# Fitting a nanobody to a Halorubellus branching enzyme

A protein surface that mixes charged side chains, greasy patches and exposed strand backbone poses a chemical problem: a binder must cover the nonpolar parts while finding partners for the polar groups it buries. Here that surface belongs to a 1,4-alpha-glucan branching enzyme from Halorubellus, or possibly one domain of it, and the binder is a nanobody. Every structure and outcome below is a model's prediction, plausible but untested by experiment.

Target sequence: MSRTVLPSGGQGDATTNHEAIRRWAAARDATPARAGPNAEGVLRFTFPDTDRFAAITWSEFFATFERERLAFVYEPTDDASRFYKFVDRDAV

Starting nanobody: QVQLVESGGGLVQAGGSLRLSCAASGRTFRINTMGWFRQAPGKEREIVGAIEWIEGSTYYADSVRGRVTISRDYAQNTVYLQMNSLKPEDTAVYYCAAKWGGGYWGYFGARDFDYWGQGTQVTVSS

In silico complex, binder last:
Amino acid sequence: MSRTVLPSGGQGDATTNHEAIRRWAAARDATPARAGPNAEGVLRFTFPDTDRFAAITWSEFFATFERERLAFVYEPTDDASRFYKFVDRDAV
Amino acid sequence: QVQLVESGGGLVQAGGSLRLSCAASGRTFRINTMGWFRQAPGKEREIVGAIEWIEGSTYYADSVRGRVTISRDYAQNTVYLQMNSLKPEDTAVYYCAAKWGGGYWGYFGARDFDYWGQGTQVTVSS
């Protein structure tokens, strides 16, 4: 079992590289999405076998990602893991 | 960054019902999932159920399916666990937990949750 959760003091790799995030999602058949009624929404990924969130384009996804100064935390050693978090860029 | 406080635990007779509440405070705007776990004496902490915070999808462990309902009051950042037809084996400390900052909905292990309450005791007598 790998511990990769940053907000609780855990471990994980963080990236702000847009291409790396797109490759992570593509490898898992995940699509960019948003949850919630607020104008900026909360970034999510929709996976094929789970409840669906409202789809957005990658352009919209990365606009929000950069505006909110996020970093993407993921499992560095398990290509099948669907674990991910969005955290404040300054916290990594 | 998030604090969780459970309430509503207590002593109840078998066959009875109880509603637990969990109020979240702090940086709650990125809560992804709220969950309820329980830990009986001498056992590992186990998932009871979870709710996807914004869209409202629910998950229930097989051991409680049909007897519990999770709901939320989004405006008050509160999640509820309604438990019915309680059995002595439901006796445990019940914990509220939150996934924060996103994350895959389908993982329900304790390690997948970032913030935890202090727990509330539920005791079911025969």

Residues are numbered sequentially along each chain, not by an antibody scheme. At the start, the nanobody's CDR1 loop reaches the target's Asp88 and Arg44, CDR2 lies near the target's Phe53, and CDR3 runs along the target's Tyr84, Lys85 and Phe86. Each mutant is compared with the baseline, the best design so far.

## 1. R30M

Were the binder to take on R30M, the predicted result would be a large loss of binding. Arg30 in CDR1 forms a salt bridge with the target's Asp88, which neutral methionine cannot do. The mutant has no reliable modelled position on the target, suggesting that the charge helps anchor it.

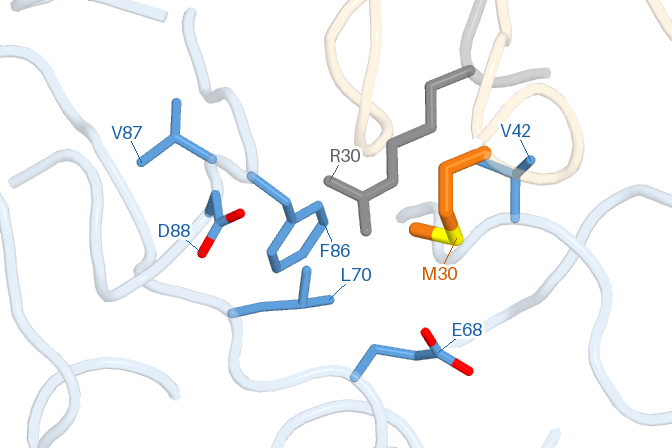
R30M, with the old side chain in gray, the new one in orange and target residues, including Glu68 and Asp88, in blue. Each close-up shows one of several predicted models, with close polar atoms joined by dashes; the discussion ignores those that don't recur across predictions.

## 2. R27H and W100R

Under R27H and W100R, the interface is expected to become much weaker. Arg27 in CDR1 also pairs with the target's Asp88, while Trp100 in CDR3 has a backbone hydrogen bond to the target's Lys85. Histidine is shorter and mostly neutral, and the new arginine brings positive charge near that lysine. Either could explain why the complex becomes uncertain.

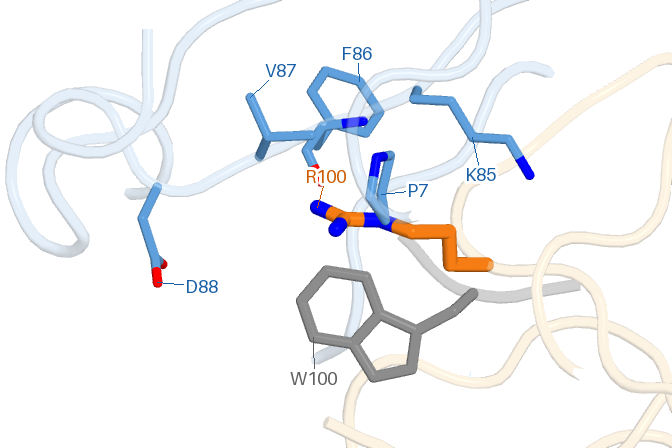
W100R laid onto the baseline pose, near the target's Lys85, Phe86 and Asp88.

## 3. Y115D

My prediction is that Y115D weakens binding. Neither tyrosine nor aspartate at this CDR3 position keeps a steady contact with the target, so the contacts do not explain the loss.

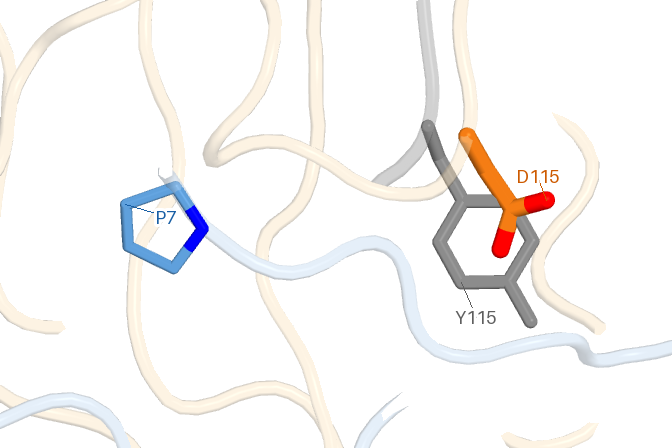
Y115D and the target's Pro7.

## 4. G103I

The G103I mutant is one to drop, as it is predicted to bind far worse. Gly103 in CDR3 hydrogen-bonds, backbone to backbone, with the target's Tyr84. So close an approach probably leaves too little room for a bulky, branched side chain, and the model finds no convincing fit.

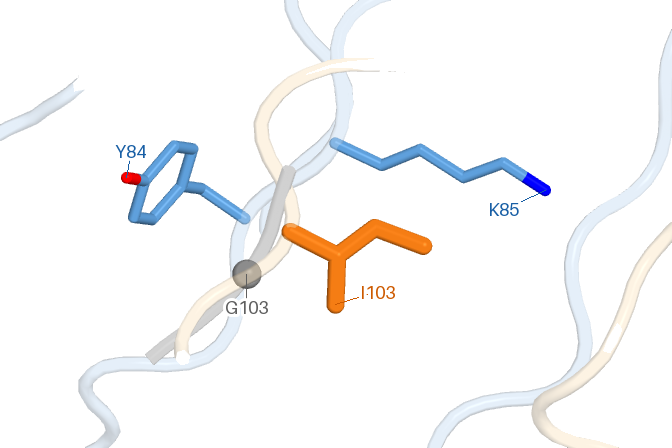
G103I beside the target's Tyr84 and Lys85.

## 5. Y107Q

Y107Q, compared with the baseline, is predicted to reduce affinity sharply. Tyr107 in CDR3 rests against the target's Arg82 and Phe83 and hydrogen-bonds to the Arg82 backbone. Glutamine only grazes these residues, probably because it offers less nonpolar surface. The binder's Ser57 also loses its hydrogen bond to the target's Asp51.

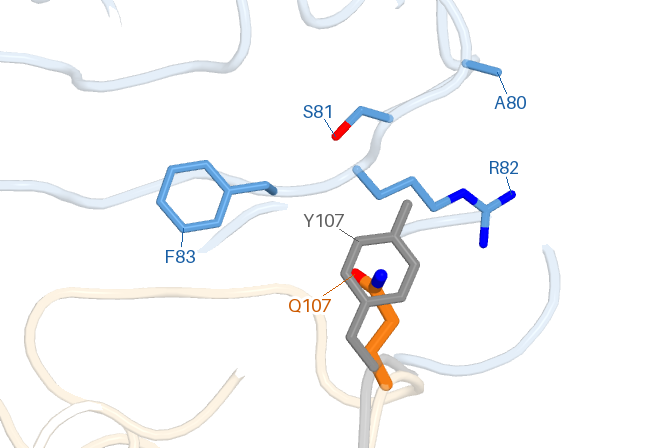
Y107Q near the target's Arg82 and Phe83.

## 6. G102S and Y107M

G102S with Y107M leaves the nanobody a much weaker binder in the model, with no settled placement. Serine adds a side chain where Gly102 in CDR3 makes a backbone hydrogen bond to the target's Lys85. Methionine removes the ring and hydroxyl that Tyr107 presents to the target's Arg82 and Phe83. Their effects cannot be separated.

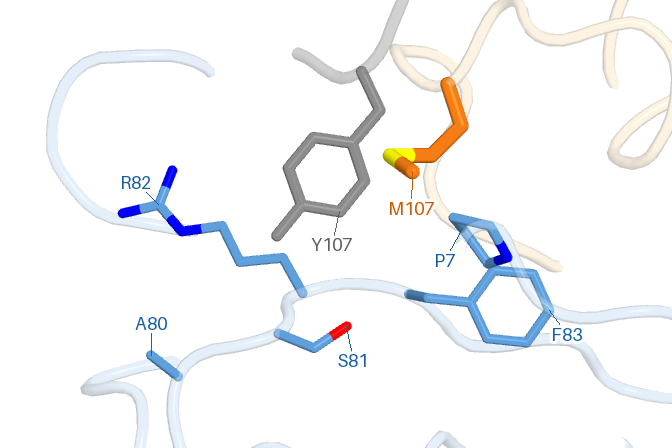
Y107M with the target's Pro7, Arg82 and Phe83.

## 7. K99E and G103L

Were the binder to take on K99E and G103L, a severe loss of binding would be expected. Lys99 in CDR3 only brushes the target's Lys85, so glutamate might seem a useful opposite charge. Leucine, however, puts bulk at position 103, next to the target's Tyr84. Crowding as with G103I could explain the uncertain complex, though K99E may contribute.

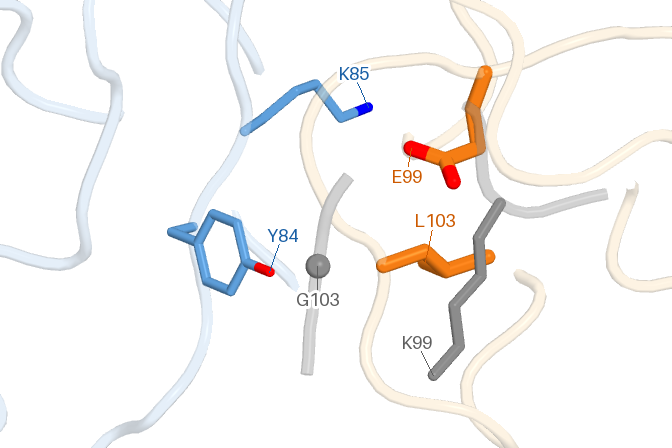
G103L and K99E near the target's Tyr84 and Lys85.

## 8. D114L

Under D114L, the computed interface becomes far weaker. Asp114 in CDR3 touches the target's Val5 and forms a salt bridge with its Lys85. Leucine could suit the valine but offers the lysine nothing. The mutant cannot be placed reliably, which points to the value of the charge pair.

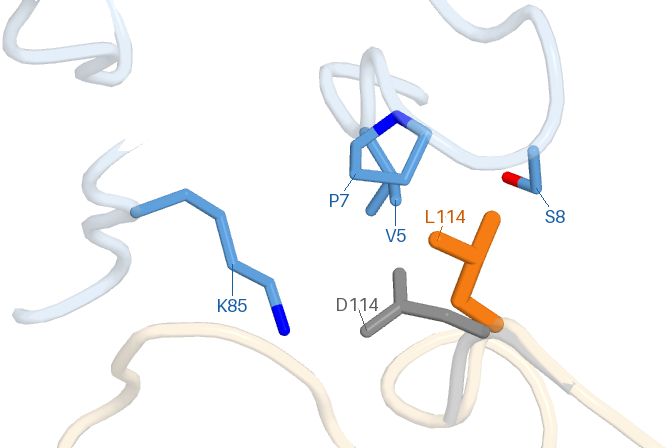
D114L laid onto the baseline pose, with the target's Val5, Pro7 and Lys85.

## 9. G101E

My prediction is that G101E greatly weakens binding. Gly101 in CDR3 shares a backbone hydrogen bond with the target's Phe86. Glutamate brings bulk and charge to a largely nonpolar neighbourhood and restricts the loop's backbone, any of which might explain why no clear binding mode emerges.

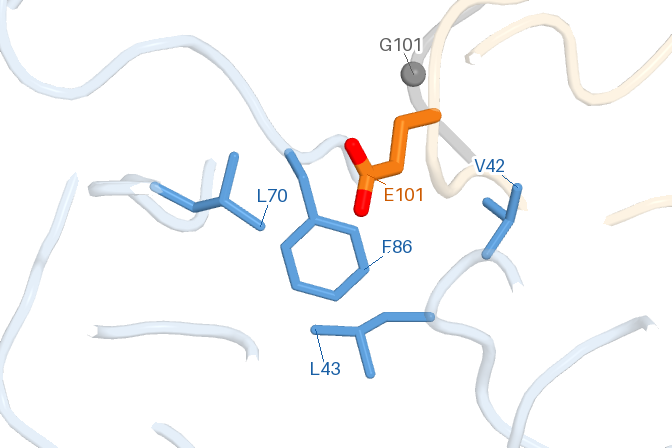
G101E among the target's Val42, Leu43, Leu70 and Phe86.

## 10. D112W and D114Y

The mutant with D112W and D114Y is set aside, with far worse predicted binding and no dependable pose. Both CDR3 aspartates lie near the target's Lys85, with Asp112 just reaching it and Asp114 forming the salt bridge. Two large neutral rings remove that charge complement. This agrees with D114L, although the tryptophan's share is unknown.

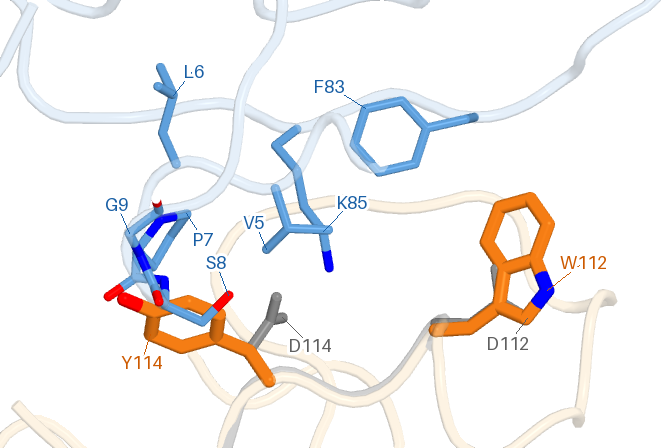
D114Y and D112W laid onto the baseline pose, near the target's Val5, Phe83 and Lys85.

## 11. Y107L

Y107L, compared with the baseline, is predicted to reduce affinity greatly, leaving the binder's position unresolved. Leucine is nonpolar, but it cannot reproduce tyrosine's flat face or its hydrogen bond to the backbone of the target's Arg82. In this pose, hydrophobicity alone seems insufficient.

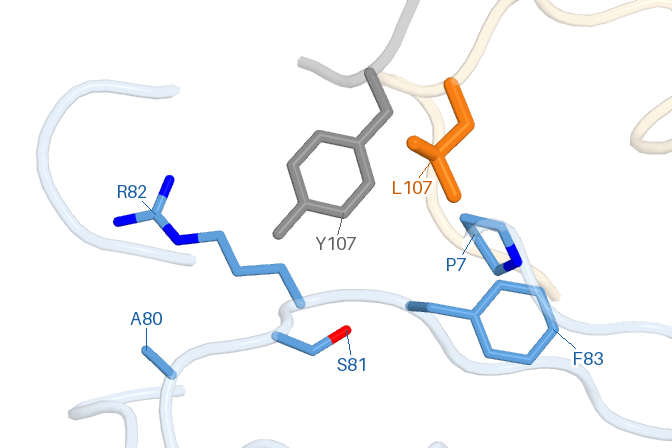
Y107L beside the target's Arg82 and Phe83.

## 12. G102Y and Y107R

G102Y with Y107R leaves a much poorer predicted binder. A ring at position 102 may crowd the backbone contact with the target's Lys85, while arginine at 107 trades aromatic packing for a like charge near the target's Arg82. The model cannot settle on a complex, and either substitution could be responsible.

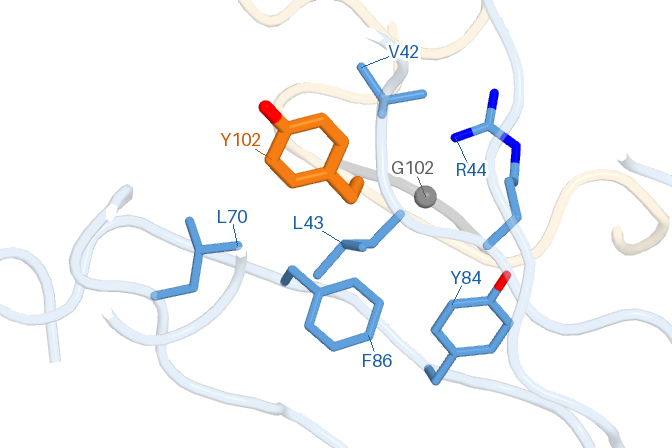
G102Y with the target's Val42, Arg44, Tyr84 and Phe86.

## 13. E55H

Were the binder to take on E55H, the predicted result would be an improvement in binding. Glu55 in CDR2 lies against the target's Phe53. Histidine keeps that contact, adds packing with the target's Asp51 and hydrogen-bonds to the backbone of its Arg52. Replacing a negative charge near an aspartate with a polar ring plausibly helps.

The whole binder also shifts. Its Phe29 now meets the target's Pro37 and Glu40, and its Arg30 meets the target's Val42. Both salt bridges to the target's Asp88 disappear, as does the bond from the binder's Trp100 to the target's Lys85. E55H joins the baseline.

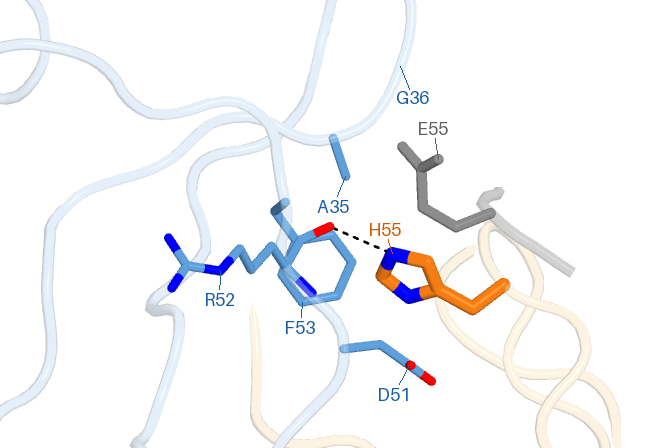
E55H with the target's Asp51, Arg52 and Phe53.

## 14. S57G

Under S57G, the interface is predicted to become much weaker. Ser57 in CDR2 hydrogen-bonds to the target's Asp51, whereas glycine has no hydroxyl and makes no lasting contact. The binder's Phe29 and Ile54 also lose their packing with the target's Pro37 and Phe53, respectively, so this small bond may steady the wider interface.

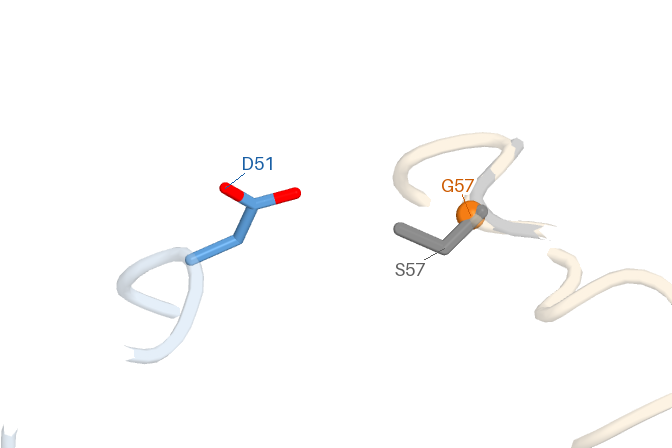
S57G and the target's Asp51.

## 15. G102Y

My prediction is that G102Y alone weakens binding severely. In the shifted pose, Gly102 pairs its backbone with that of the target's Phe86. With tyrosine there, no trustworthy complex emerges, probably because the ring keeps the two backbones apart or distorts the loop.

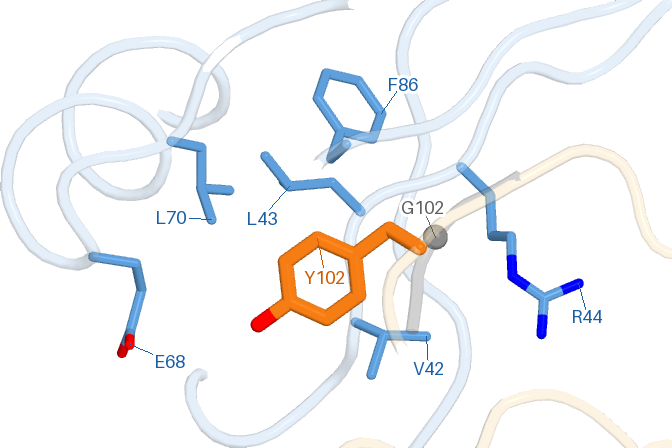
G102Y near the target's Val42, Arg44, Glu68 and Phe86.

## 16. R30Y and R111Y

The mutant with R30Y and R111Y is dropped for far worse predicted binding. Arg30 now lies against the target's Val42 and forms a salt bridge with its Glu68, while Arg111 in CDR3 touches the target's Val5. Tyrosines could supply packing but not charge. The lost salt bridge may explain the ill-defined complex, as with R30M, but neither substitution is isolated.

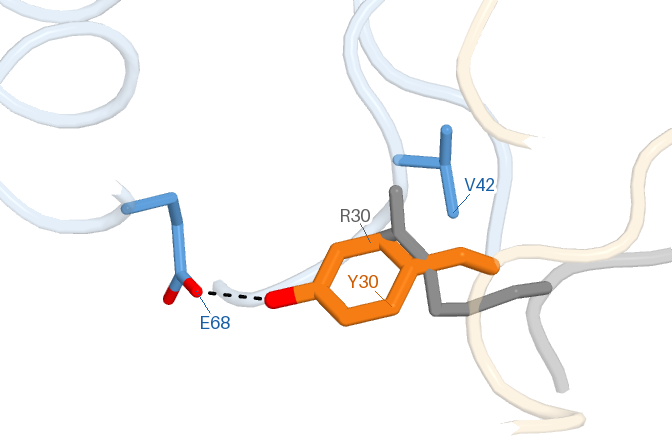
R30Y with the target's Val42 and Glu68.

## 17. G103A and Y107I

G103A with Y107I, compared with the baseline, is predicted to enhance affinity. Gly103 makes backbone hydrogen bonds to the target's Arg44 and Tyr84. Alanine keeps only the Tyr84 bond but adds packing against the target's Lys85, suggesting that a methyl group fits here.

In the shifted pose, Tyr107 rests on the target's Pro7 and Phe83 without its earlier hydrogen bond, and isoleucine preserves both contacts. That may be why the ring is now dispensable. The binder's Phe29 loses touch with the target's Pro37. Both substitutions join the baseline, and neither can take the credit alone.

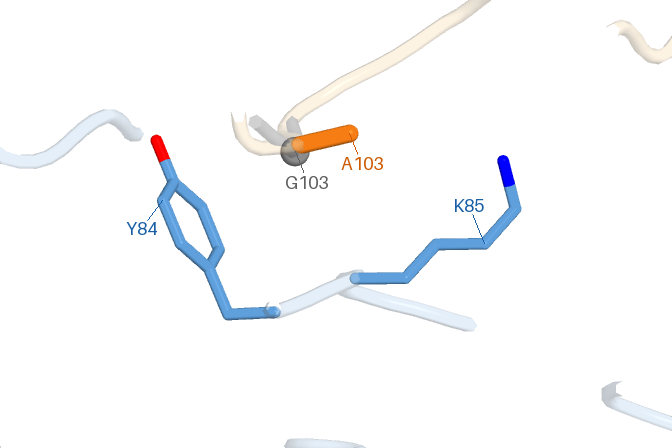
G103A beside the target's Tyr84 and Lys85.

## 18. I31D

I31D leaves the nanobody a far weaker binder in the model, without a well-defined pose. Ile31 in CDR1 makes only glancing contact with the target's Arg44, so the contacts explain little. Aspartate might have paired with that arginine, but may instead disturb the loop or sit poorly near nonpolar residues.

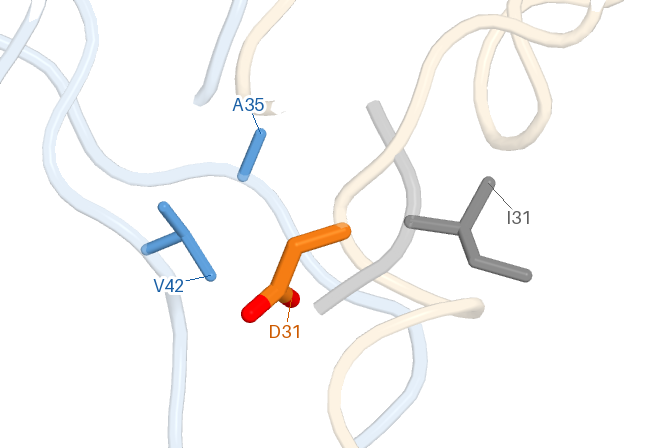
I31D laid onto the baseline pose, near the target's Ala35 and Val42.

## What this target wants from a binder

The best design carries E55H, G103A and Y107I. It is predicted to bind far better than the starting nanobody, and its modelled interface is confident.

Final nanobody: QVQLVESGGGLVQAGGSLRLSCAASGRTFRINTMGWFRQAPGKEREIVGAIEWIHGSTYYADSVRGRVTISRDYAQNTVYLQMNSLKPEDTAVYYCAAKWGGAYWGIFGARDFDYWGQGTQVTVSS

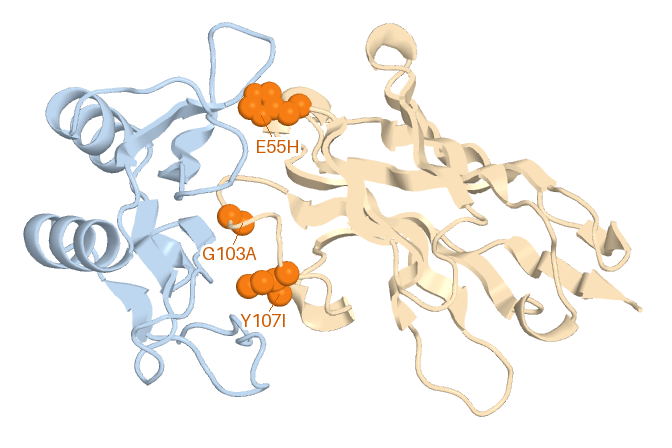
The final complex, with the target in pale blue, the binder in pale orange and the side chains that differ from the start as orange spheres.

The predictions favor a CDR3 that lies close along the target's backbone. The binder's Gly102 bonds to the target's Phe86, and its Ala103 and Tyr104 to the target's Tyr84. Glycine is preferred at 101 and 102, and nothing larger than alanine is supported at 103. The binder's Tyr104, never varied, also packs against the target's Phe47, Arg82 and Tyr84. Position 107 appears to need tyrosine in the starting pose but accepts isoleucine, alongside Ala103, against the target's Pro7 and Phe83 after the shift.

Around this core, the model favors matched charges, with the binder's Arg30 facing the target's Glu68 and its Asp114 facing the target's Lys85. The binder's untested Glu52 pairs with the target's Arg44, though it also sits near the like-charged Asp51. That target aspartate is best served by histidine at binder position 55 and a serine hydroxyl at 57.

The predictions argue against bulk at binder positions 101 to 103, neutral replacements for Arg30 or Asp114, loss of the Ser57 hydroxyl, and aspartate at 31 or 115, even though those two positions make little direct contact.